Designing a minibinder against an EthD domain protein

The target is an EthD domain-containing protein from Asterophora parasitica, possibly a single domain of it.

Target sequence: MSTEGRTDRVRLLYFLKRNPKISKEEFAHHWINIATPIYTSLDIVKRNNITAQLTVSNDNVVGAHASGFPSSDWDGVATIEGPSFEKIFESLLSDEYKSLVGIEMPKFLDPSKSQILPLNVIAVAE

The site combines helical residues, including Glu86, Phe89, Leu93 and Tyr97, with strand residues such as Tyr14 and Ile116 and a neighbouring loop.

The starting binder, a helical protein of 72 residues: MRTMREVIDEVYFQLFRLHMGMFPDLSEEERRELIRELQEALEELREEERNGEDDDSESIQRAERILERVEQ

A model of the two together, with the target as the first chain:
Amino acid sequence: MSTEGRTDRVRLLYFLKRNPKISKEEFAHHWINIATPIYTSLDIVKRNNITAQLTVSNDNVVGAHASGFPSSDWDGVATIEGPSFEKIFESLLSDEYKSLVGIEMPKFLDPSKSQILPLNVIAVAE
Amino acid sequence: MRTMREVIDEVYFQLFRLHMGMFPDLSEEERRELIRELQEALEELREEERNGEDDDSESIQRAERILERVEQ
């Protein structure tokens, strides 16, 4: 058991860039209070044991001076966790997602500048 | 060497990226090449399935259906 420091769950990171037509406040509102609650309420998300954790950019740490230095400046990062990548992507490619969440995504997201990254989890014993 | 499951997962990963338009630097030619690569991967998985006792056929068939919708 101790040699299995990895969990039975995988993670998909979703690096979000906001729709350039809206403010950072509008982005956070739509993402956190509209799109994500719809996603986590989907039957397929519940059946597939998928969870999500959201983080938003801390503008105070990034600051205006960082803008003159090459760096990645995501507006938010979601961690989507589930038992397998197939189960996670099944939810994201489902008709439920397309009709209920997909219609909300372009209101706050710029998909062409956003990215996803599939990750395995390596648990390091403390 | 990649497992059949890892290949299936990559196919789903790329299908979602295609669906969302997460390819700001891809030309139409590059997009078609990606689709072709995914088709080849699924065909190889079908051959491996026929030679084994794996029951991943539903996952492969679903991916094929989604890919057909993206193919143009």
């Amino acid at each position: 058991m101790s040699t299995e420091g990895r969990t039975d769950r995988v993670r998909l990171l979703y690096f979000l860039k906001r729709n350039p037509k809206i403010s950072k406040e509008e982005f956070a509102h739509h993402w956190i209070n509209i799109a994500t609650p719809i996603y986590t309420s989907l039957d397929i998300v519940k059946r597939n044991n998928i969870t999500a954790q959201l983080t938003v950019s801390n503008d105070n740490v990034v600051g205006a001076h960082a803008s003159g230095f090459p760096s990645s400046d995501w507006d938010g990062v979601a961690t989507i966790e589930g038992p397998s990548f197939e189960k996670i992507f099944e939810s994201l490619l489902s008709d439920e997602y397309k009709s209920l969440v997909g219609i909300e995504m372009p209101k706050f997201l710029d998909p062409s500048k956003s990215q996803i990254l599939p990750l395995n989890v390596i648990a390091v014993a403390e | 060497m990649r497992t059949m499951r890892e290949v299936i997962d990559e196919v789903y990963f790329q299908l979602f990226r295609l669906h969302m338009g997460m390819f700001p630097d891809l030309s139409e030619e590059e997009r078609r090449e990606l689709i072709r690569e995914l088709q080849e991967a699924l065909e190889e998985l079908r051959e491996e399935e026929r030679n084994g006792e794996d029951d991943d056929s539903e996952s492969i068939q679903r991916a094929e259906r989604i890919l057909e919708r993206v193919e143009q």

All structures and binding effects here are inferred by computation, not observed. Each candidate is made from and compared with the parent, the best design so far. Mutations always refer to the binder.

Candidate 1. What do D9L and Y12H in helix 1 do? Result: The pair ranks worse. In the parent, Asp9 lies against target Phe85, and Tyr12 against target Glu86 and Phe89. Histidine may cover that surface less well, but the candidate cannot be placed reliably.

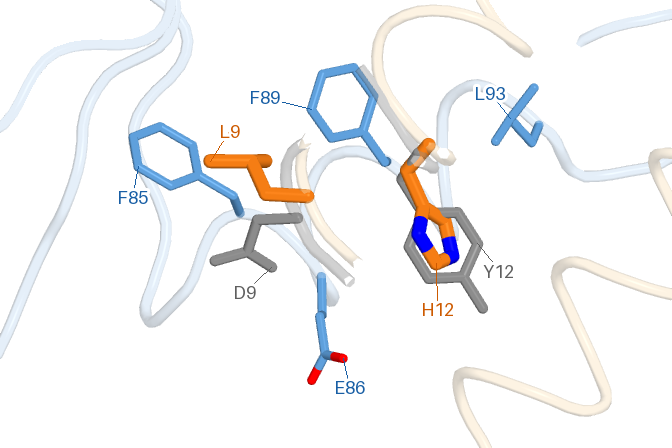
Y12H and D9L near target Phe85, Glu86 and Phe89, with old side chains gray, new ones orange and target residues blue. These views use one predicted model apiece and draw its polar contacts as dashes; a bond that most other predictions lack is treated as absent in the text.

Candidate 2. How do R17W in helix 1 and G21V in the following loop fare? Result: They underperform in silico. The parent's Arg17 rests on target Ile116, while Gly21 only grazes target Pro111 and Ser112. Added bulk might crowd this edge, though the new pose is uncertain.

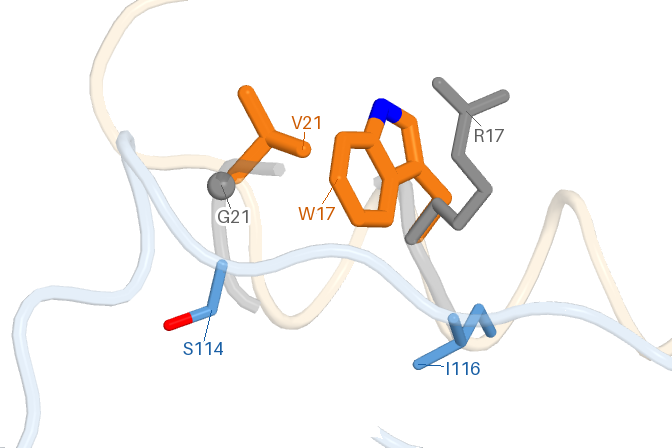
R17W and G21V with target Ser114 and Ile116.

Candidate 3. What if D9L is paired with G21Q? Result: The candidate falls far behind in the prediction. Leucine might seem a natural partner for target Phe85, yet neither candidate carrying it docks convincingly. Its effect cannot be separated from the loop mutation.

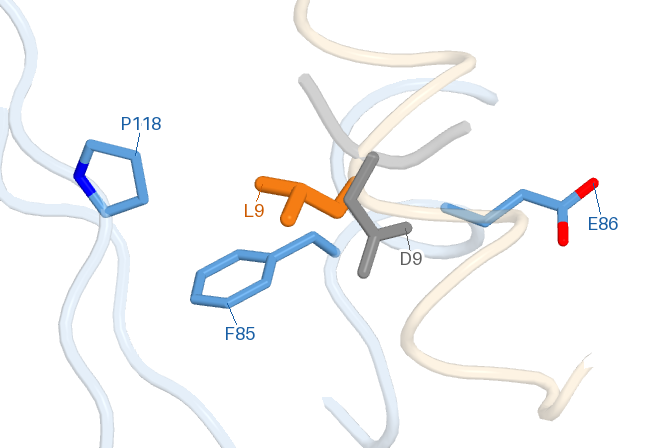
D9L overlaid on the parent's pose, near target Phe85, Glu86 and Pro118.

Candidate 4. What about F13L in helix 1 with R62H in helix 3? Result: This is inferior by the score. It replaces a ring touching target Phe89, Ile116 and Pro118, and an arginine salt-bridged to target Glu86. No trustworthy pose shows which change matters.

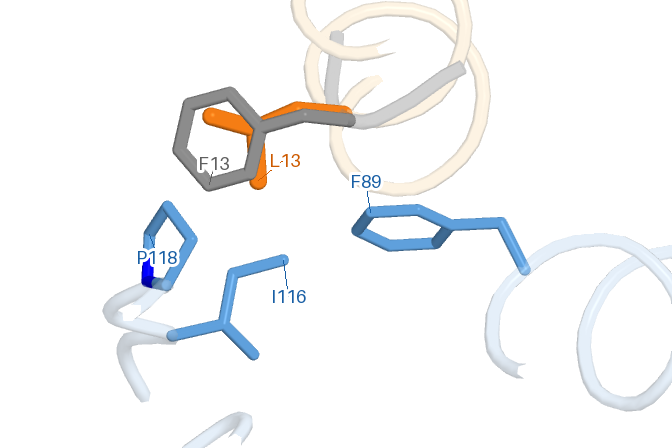
F13L with target Phe89, Ile116 and Pro118.

Candidate 5. How do D9G and Y12R compare? Result: They are predicted to diminish binding sharply. Glycine can loosen a helix, and arginine puts charge where the binder's tyrosine meets target Phe89. Both explanations are guesses, as the placement is unreliable.

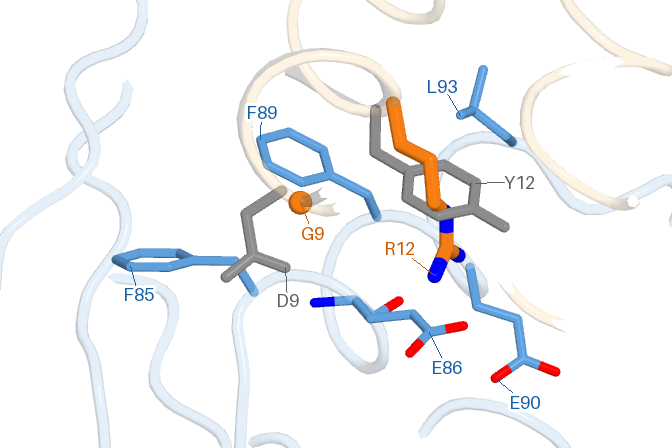
Y12R and D9G overlaid on the parent's pose, near target Phe85, Glu86 and Phe89.

Candidate 6. What follows from F13W with S59Y in helix 3? Result: The candidate ranks far worse and has no dependable pose. Larger rings replace Phe13 and Ser59, the latter hydrogen-bonded to target Glu86 in the parent. Crowding is plausible at either position.

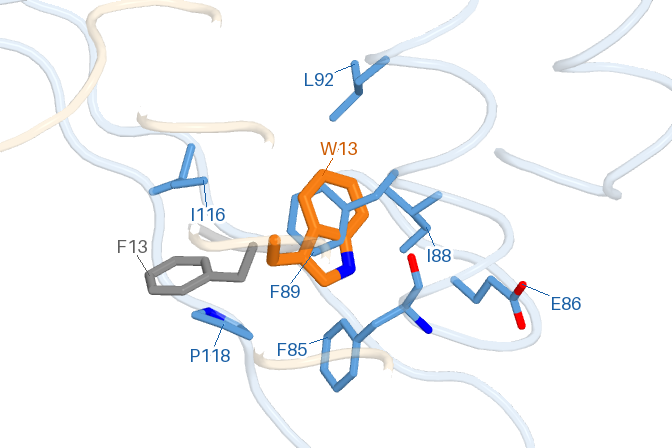
F13W overlaid on the parent's pose, among target Phe89, Ile116 and Pro118.

Candidate 7. What happens with S59A and R62K? Result: The ranking hardly moves, and the parent stays. Ala59 touches target Glu86 without the hydrogen bond, while Lys62 moves the salt bridge to target Glu90. Binder Asp9 gains a hydrogen bond to the Glu86 backbone, and Tyr12 reaches target Leu93, perhaps compensating.

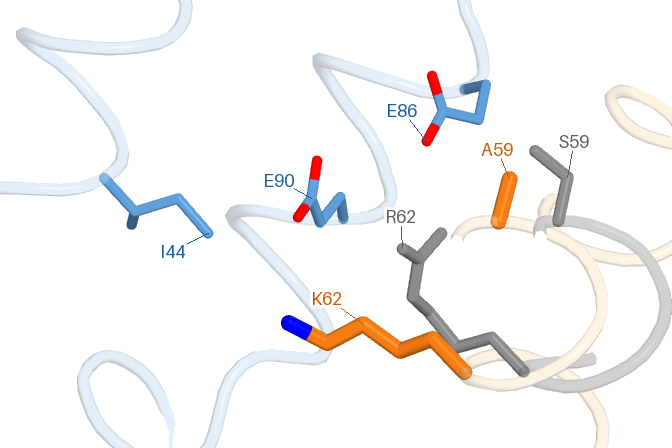
R62K and S59A with target Glu86 and Glu90.

Candidate 8. And R62H with I66Q, both in helix 3? Result: They come out level in the prediction and are not kept. His62 gives up the salt bridge to target Glu86, and Gln66 touches target Leu93 as isoleucine does. That bridge seems dispensable, which makes F13L the likelier cause in candidate 4.

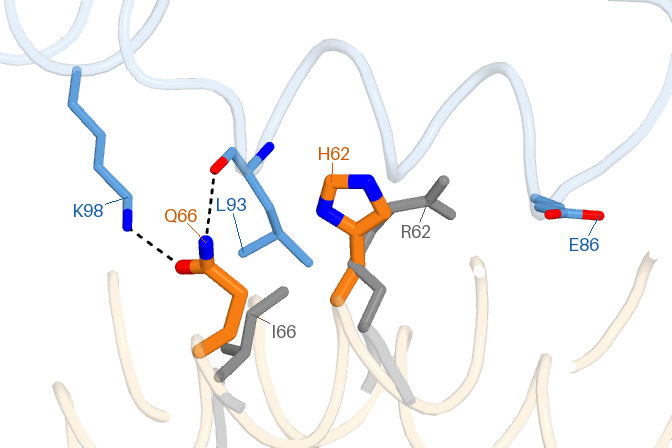
I66Q and R62H with target Glu86, Leu93 and Lys98.

Candidate 9. What do F13M and F16W do in helix 1? Result: The pair underperforms in silico. The parent's Phe16 nestles among target Tyr14, Phe89, Leu92, Leu93 and Ile116. Tryptophan may fit that pocket poorly, but the docking is uncertain and Phe13 changes too.

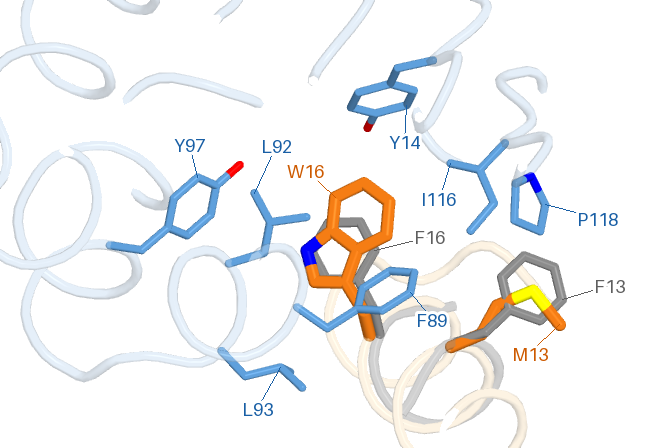
F16W and F13M with target Tyr14, Phe89, Leu93 and Ile116.

Candidate 10. How do D9R and L15I fare? Result: They rank worse. One reverses the binder's charge beside target Phe85, while the other reshapes a side chain that only brushes target Leu93. Without a credible pose, the contacts offer no explanation.

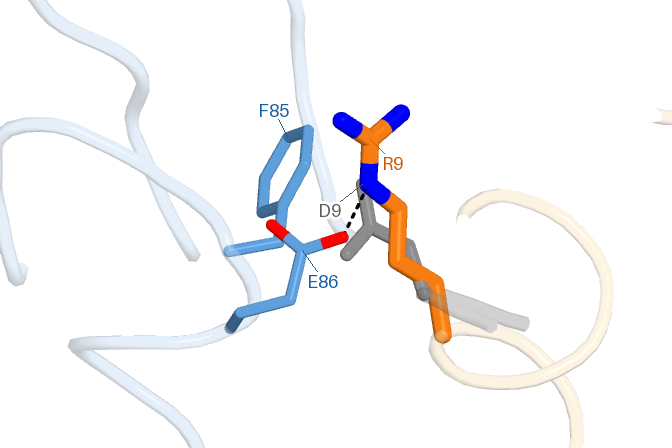
D9R beside target Phe85 and Glu86.

Candidate 11. What about D9E with the loop mutation M22R? Result: This comes out behind in the prediction, with an unsettled pose. Glutamate keeps Asp9's charge but is longer. Arginine brings charge where Met22 lies on target Tyr14 and Ile116, a surface that may prefer a nonpolar partner.

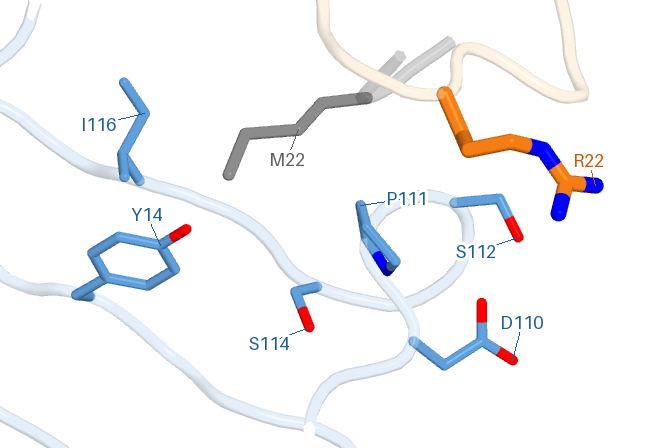
M22R overlaid on the parent's pose, near target Tyr14, Ser114 and Ile116.

Candidate 12. What follows from F13A and F16Y? Result: The pair is predicted to boost binding and becomes the parent. Tyr16 keeps the ring's packing and adds hydrogen bonds to target Tyr14 and Tyr97. Ala13 touches only target Phe89. Binder Arg17 now hydrogen-bonds to target Gln115 and the Ile116 backbone, and Leu15 settles on target Leu93. Alanine may let the helix seat better while the hydroxyl anchors it, but neither mutation is tested alone.

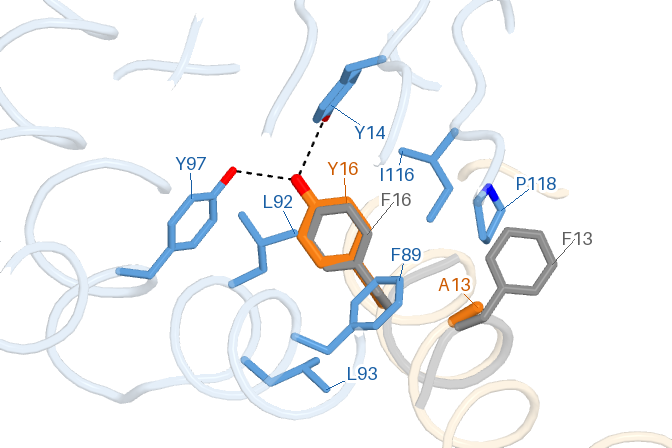
F16Y and F13A with target Tyr14, Phe89, Tyr97 and Ile116.

Candidate 13. How do L15R and Y16I compare with this parent? Result: They are far inferior by the score. Isoleucine cannot make Tyr16's hydrogen bonds, and arginine puts charge next to target Leu93. Either could be costly, and no reliable pose distinguishes them.

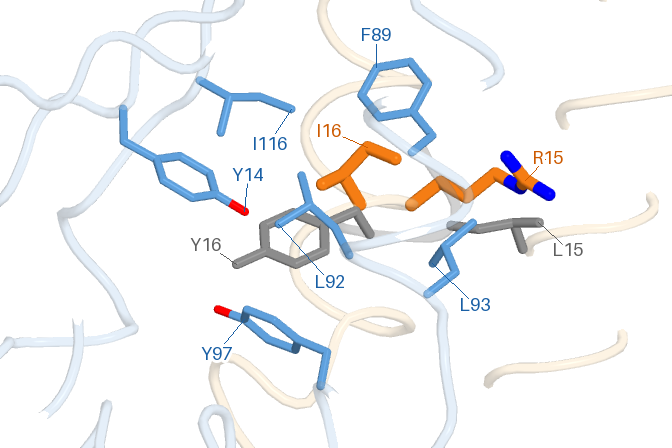
Y16I and L15R with target Tyr14, Leu93 and Tyr97.

Candidate 14. What do R5D and M20R, at opposite ends of helix 1, do? Result: They underperform badly in silico. In the parent, Arg5 pairs with target Glu86 and Met20 touches target Met105. Aspartate could repel the glutamate, and arginine may suit the methionine poorly, though the new placement is doubtful.

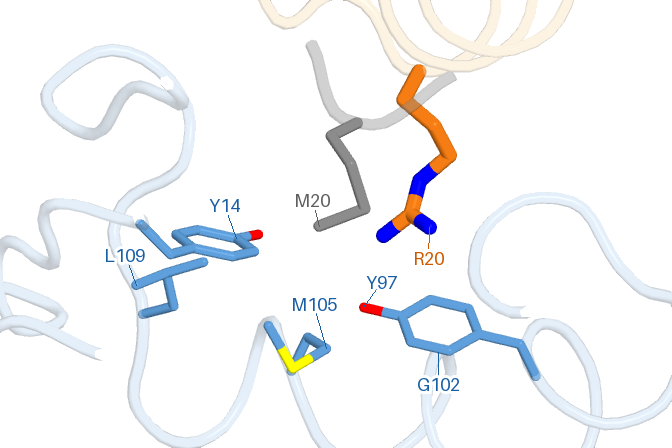
M20R overlaid on the parent's pose, near target Tyr97, Met105 and Leu109.

Candidate 15. What happens with A13S and R17L? Result: The candidate ranks much worse and docks unconvincingly. Serine brings a polar group to target Phe89, and leucine cannot reproduce Arg17's hydrogen bonds to target Gln115 and Ile116. Both could contribute.

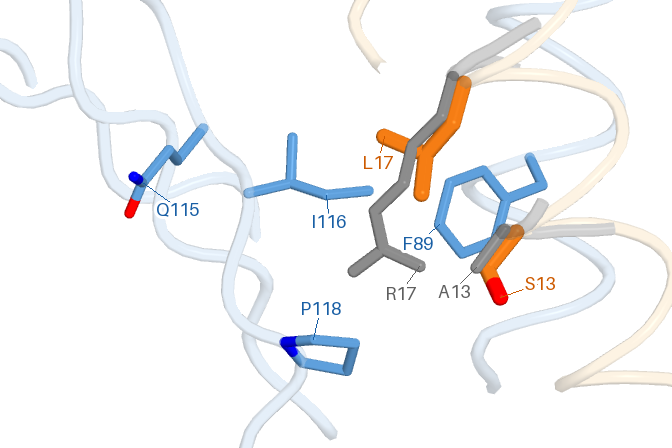
R17L and A13S with target Phe89, Gln115 and Ile116.

Candidate 16. And A13I with Y16L? Result: These are predicted to diminish binding greatly. Ile13 regains target Ile116 and Pro118, but Leu16 loses all contact with target Tyr14 and Tyr97. Binder His19 shifts from target Lys98 to Leu93, and Met20 from target Met105 to Tyr14. Extra nonpolar contact at position 13 apparently cannot replace the tyrosine.

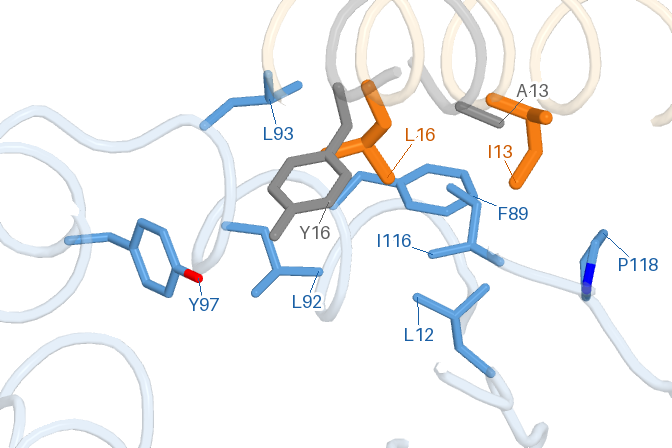
Y16L and A13I with target Phe89, Tyr97, Ile116 and Pro118.

Candidate 17. How do R5V and L15I fare? Result: They come out far ahead in the prediction and form the new parent. Ile15 keeps the contact with target Leu93, while Val5 gives up the salt bridge to target Glu86. Binder Arg46 in helix 2 now supplies one, despite the like charge of binder Glu49 nearby. Binder Ser59, Arg62 and Ile66 lose their contacts. This rearrangement may explain the gain, but neither mutation can take sole credit, and L15I also appears in the lower-ranked candidate 10.

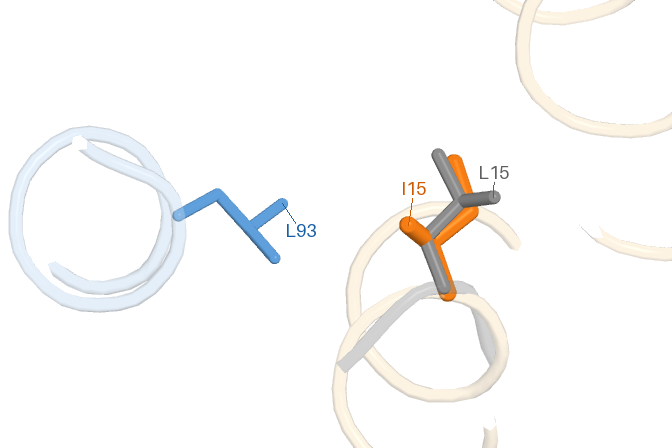
L15I beside target Leu93.

Candidate 18. What do D9N and R17K do? Result: The pair is far inferior by the score. Asn9 still touches target Phe85. Lys17 keeps the hydrogen bond to target Gln115 but loses the one to the Ile116 backbone. Binder Arg62 replaces Arg46 at target Glu86, and Ile66 returns to target Leu93. Arginine's forked tip may be needed at the strand, although losing Asp9's charge could also matter.

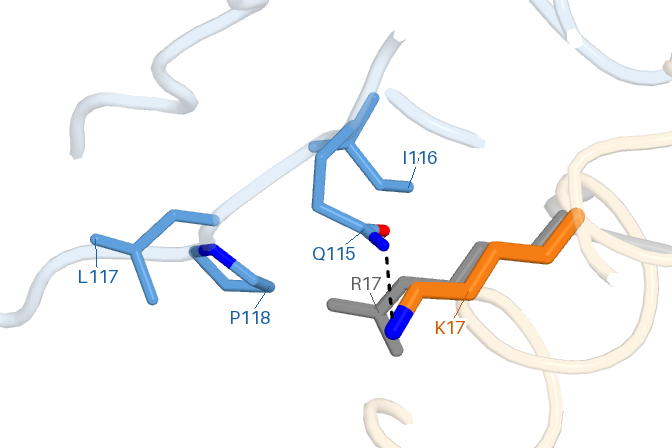
R17K with target Gln115 and Ile116.

Candidate 19. What about Y12H with R46M in helix 2? Result: This ranks far worse. The parent's Tyr12 spans target Glu86, Phe89 and Leu93, and methionine cannot form Arg46's salt bridge. The pose is too uncertain to apportion the loss.

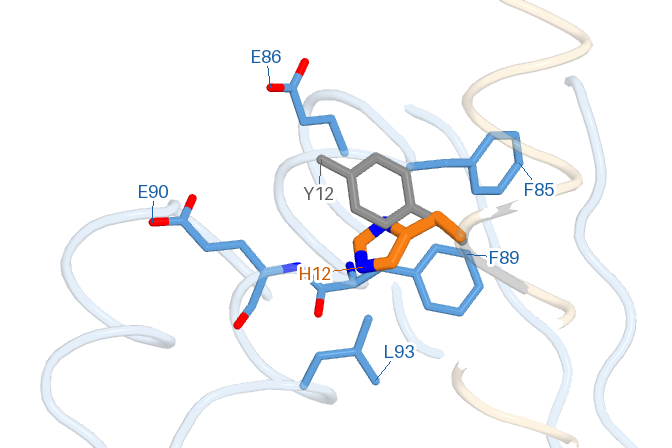
Y12H overlaid on the parent's pose, near target Glu86, Phe89 and Leu93.

The best design is candidate 17, carrying R5V, F13A, L15I and F16Y. It ranks far better than the start, and its interface is predicted with confidence.

Final sequence: MRTMVEVIDEVYAQIYRLHMGMFPDLSEEERRELIRELQEALEELREEERNGEDDDSESIQRAERILERVEQ

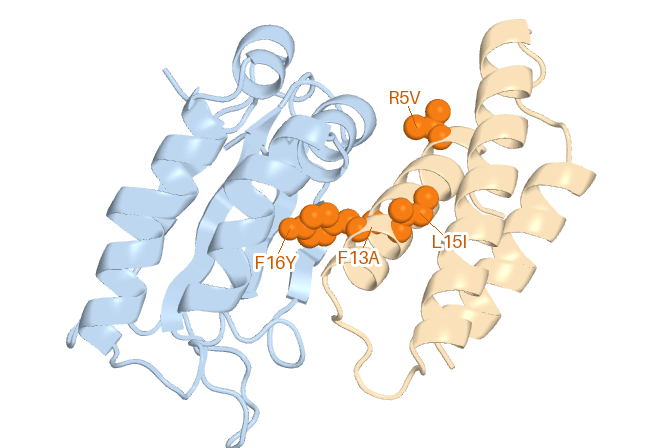
The final complex, with the target pale blue, the binder pale orange and side chains that differ from the start as orange spheres.

What does this target want from a binder? The predictions favor an interface carried by helix 1. At its centre is Tyr16, whose ring fills a nonpolar pocket and whose hydroxyl reaches target Tyr14 and Tyr97. It is paired with a small Ala13 against target Phe89. Aromatic Tyr12 and nonpolar Ile15 cover target Leu93, and Arg17 hydrogen-bonds to the strand at target Gln115 and Ile116. Binder Met20 and Met22 add nonpolar contact at the edge. For target Glu86, the best model uses binder Arg46, with uncharged valine at position 5, and the helix 3 contacts appear expendable.

The predictions disfavor replacing Asp9, Tyr12 or Arg17, putting aliphatic residues or tryptophan at position 16, and adding charge at positions 15, 20 or 22. Every candidate carries paired mutations, so these preferences for single positions remain inferences.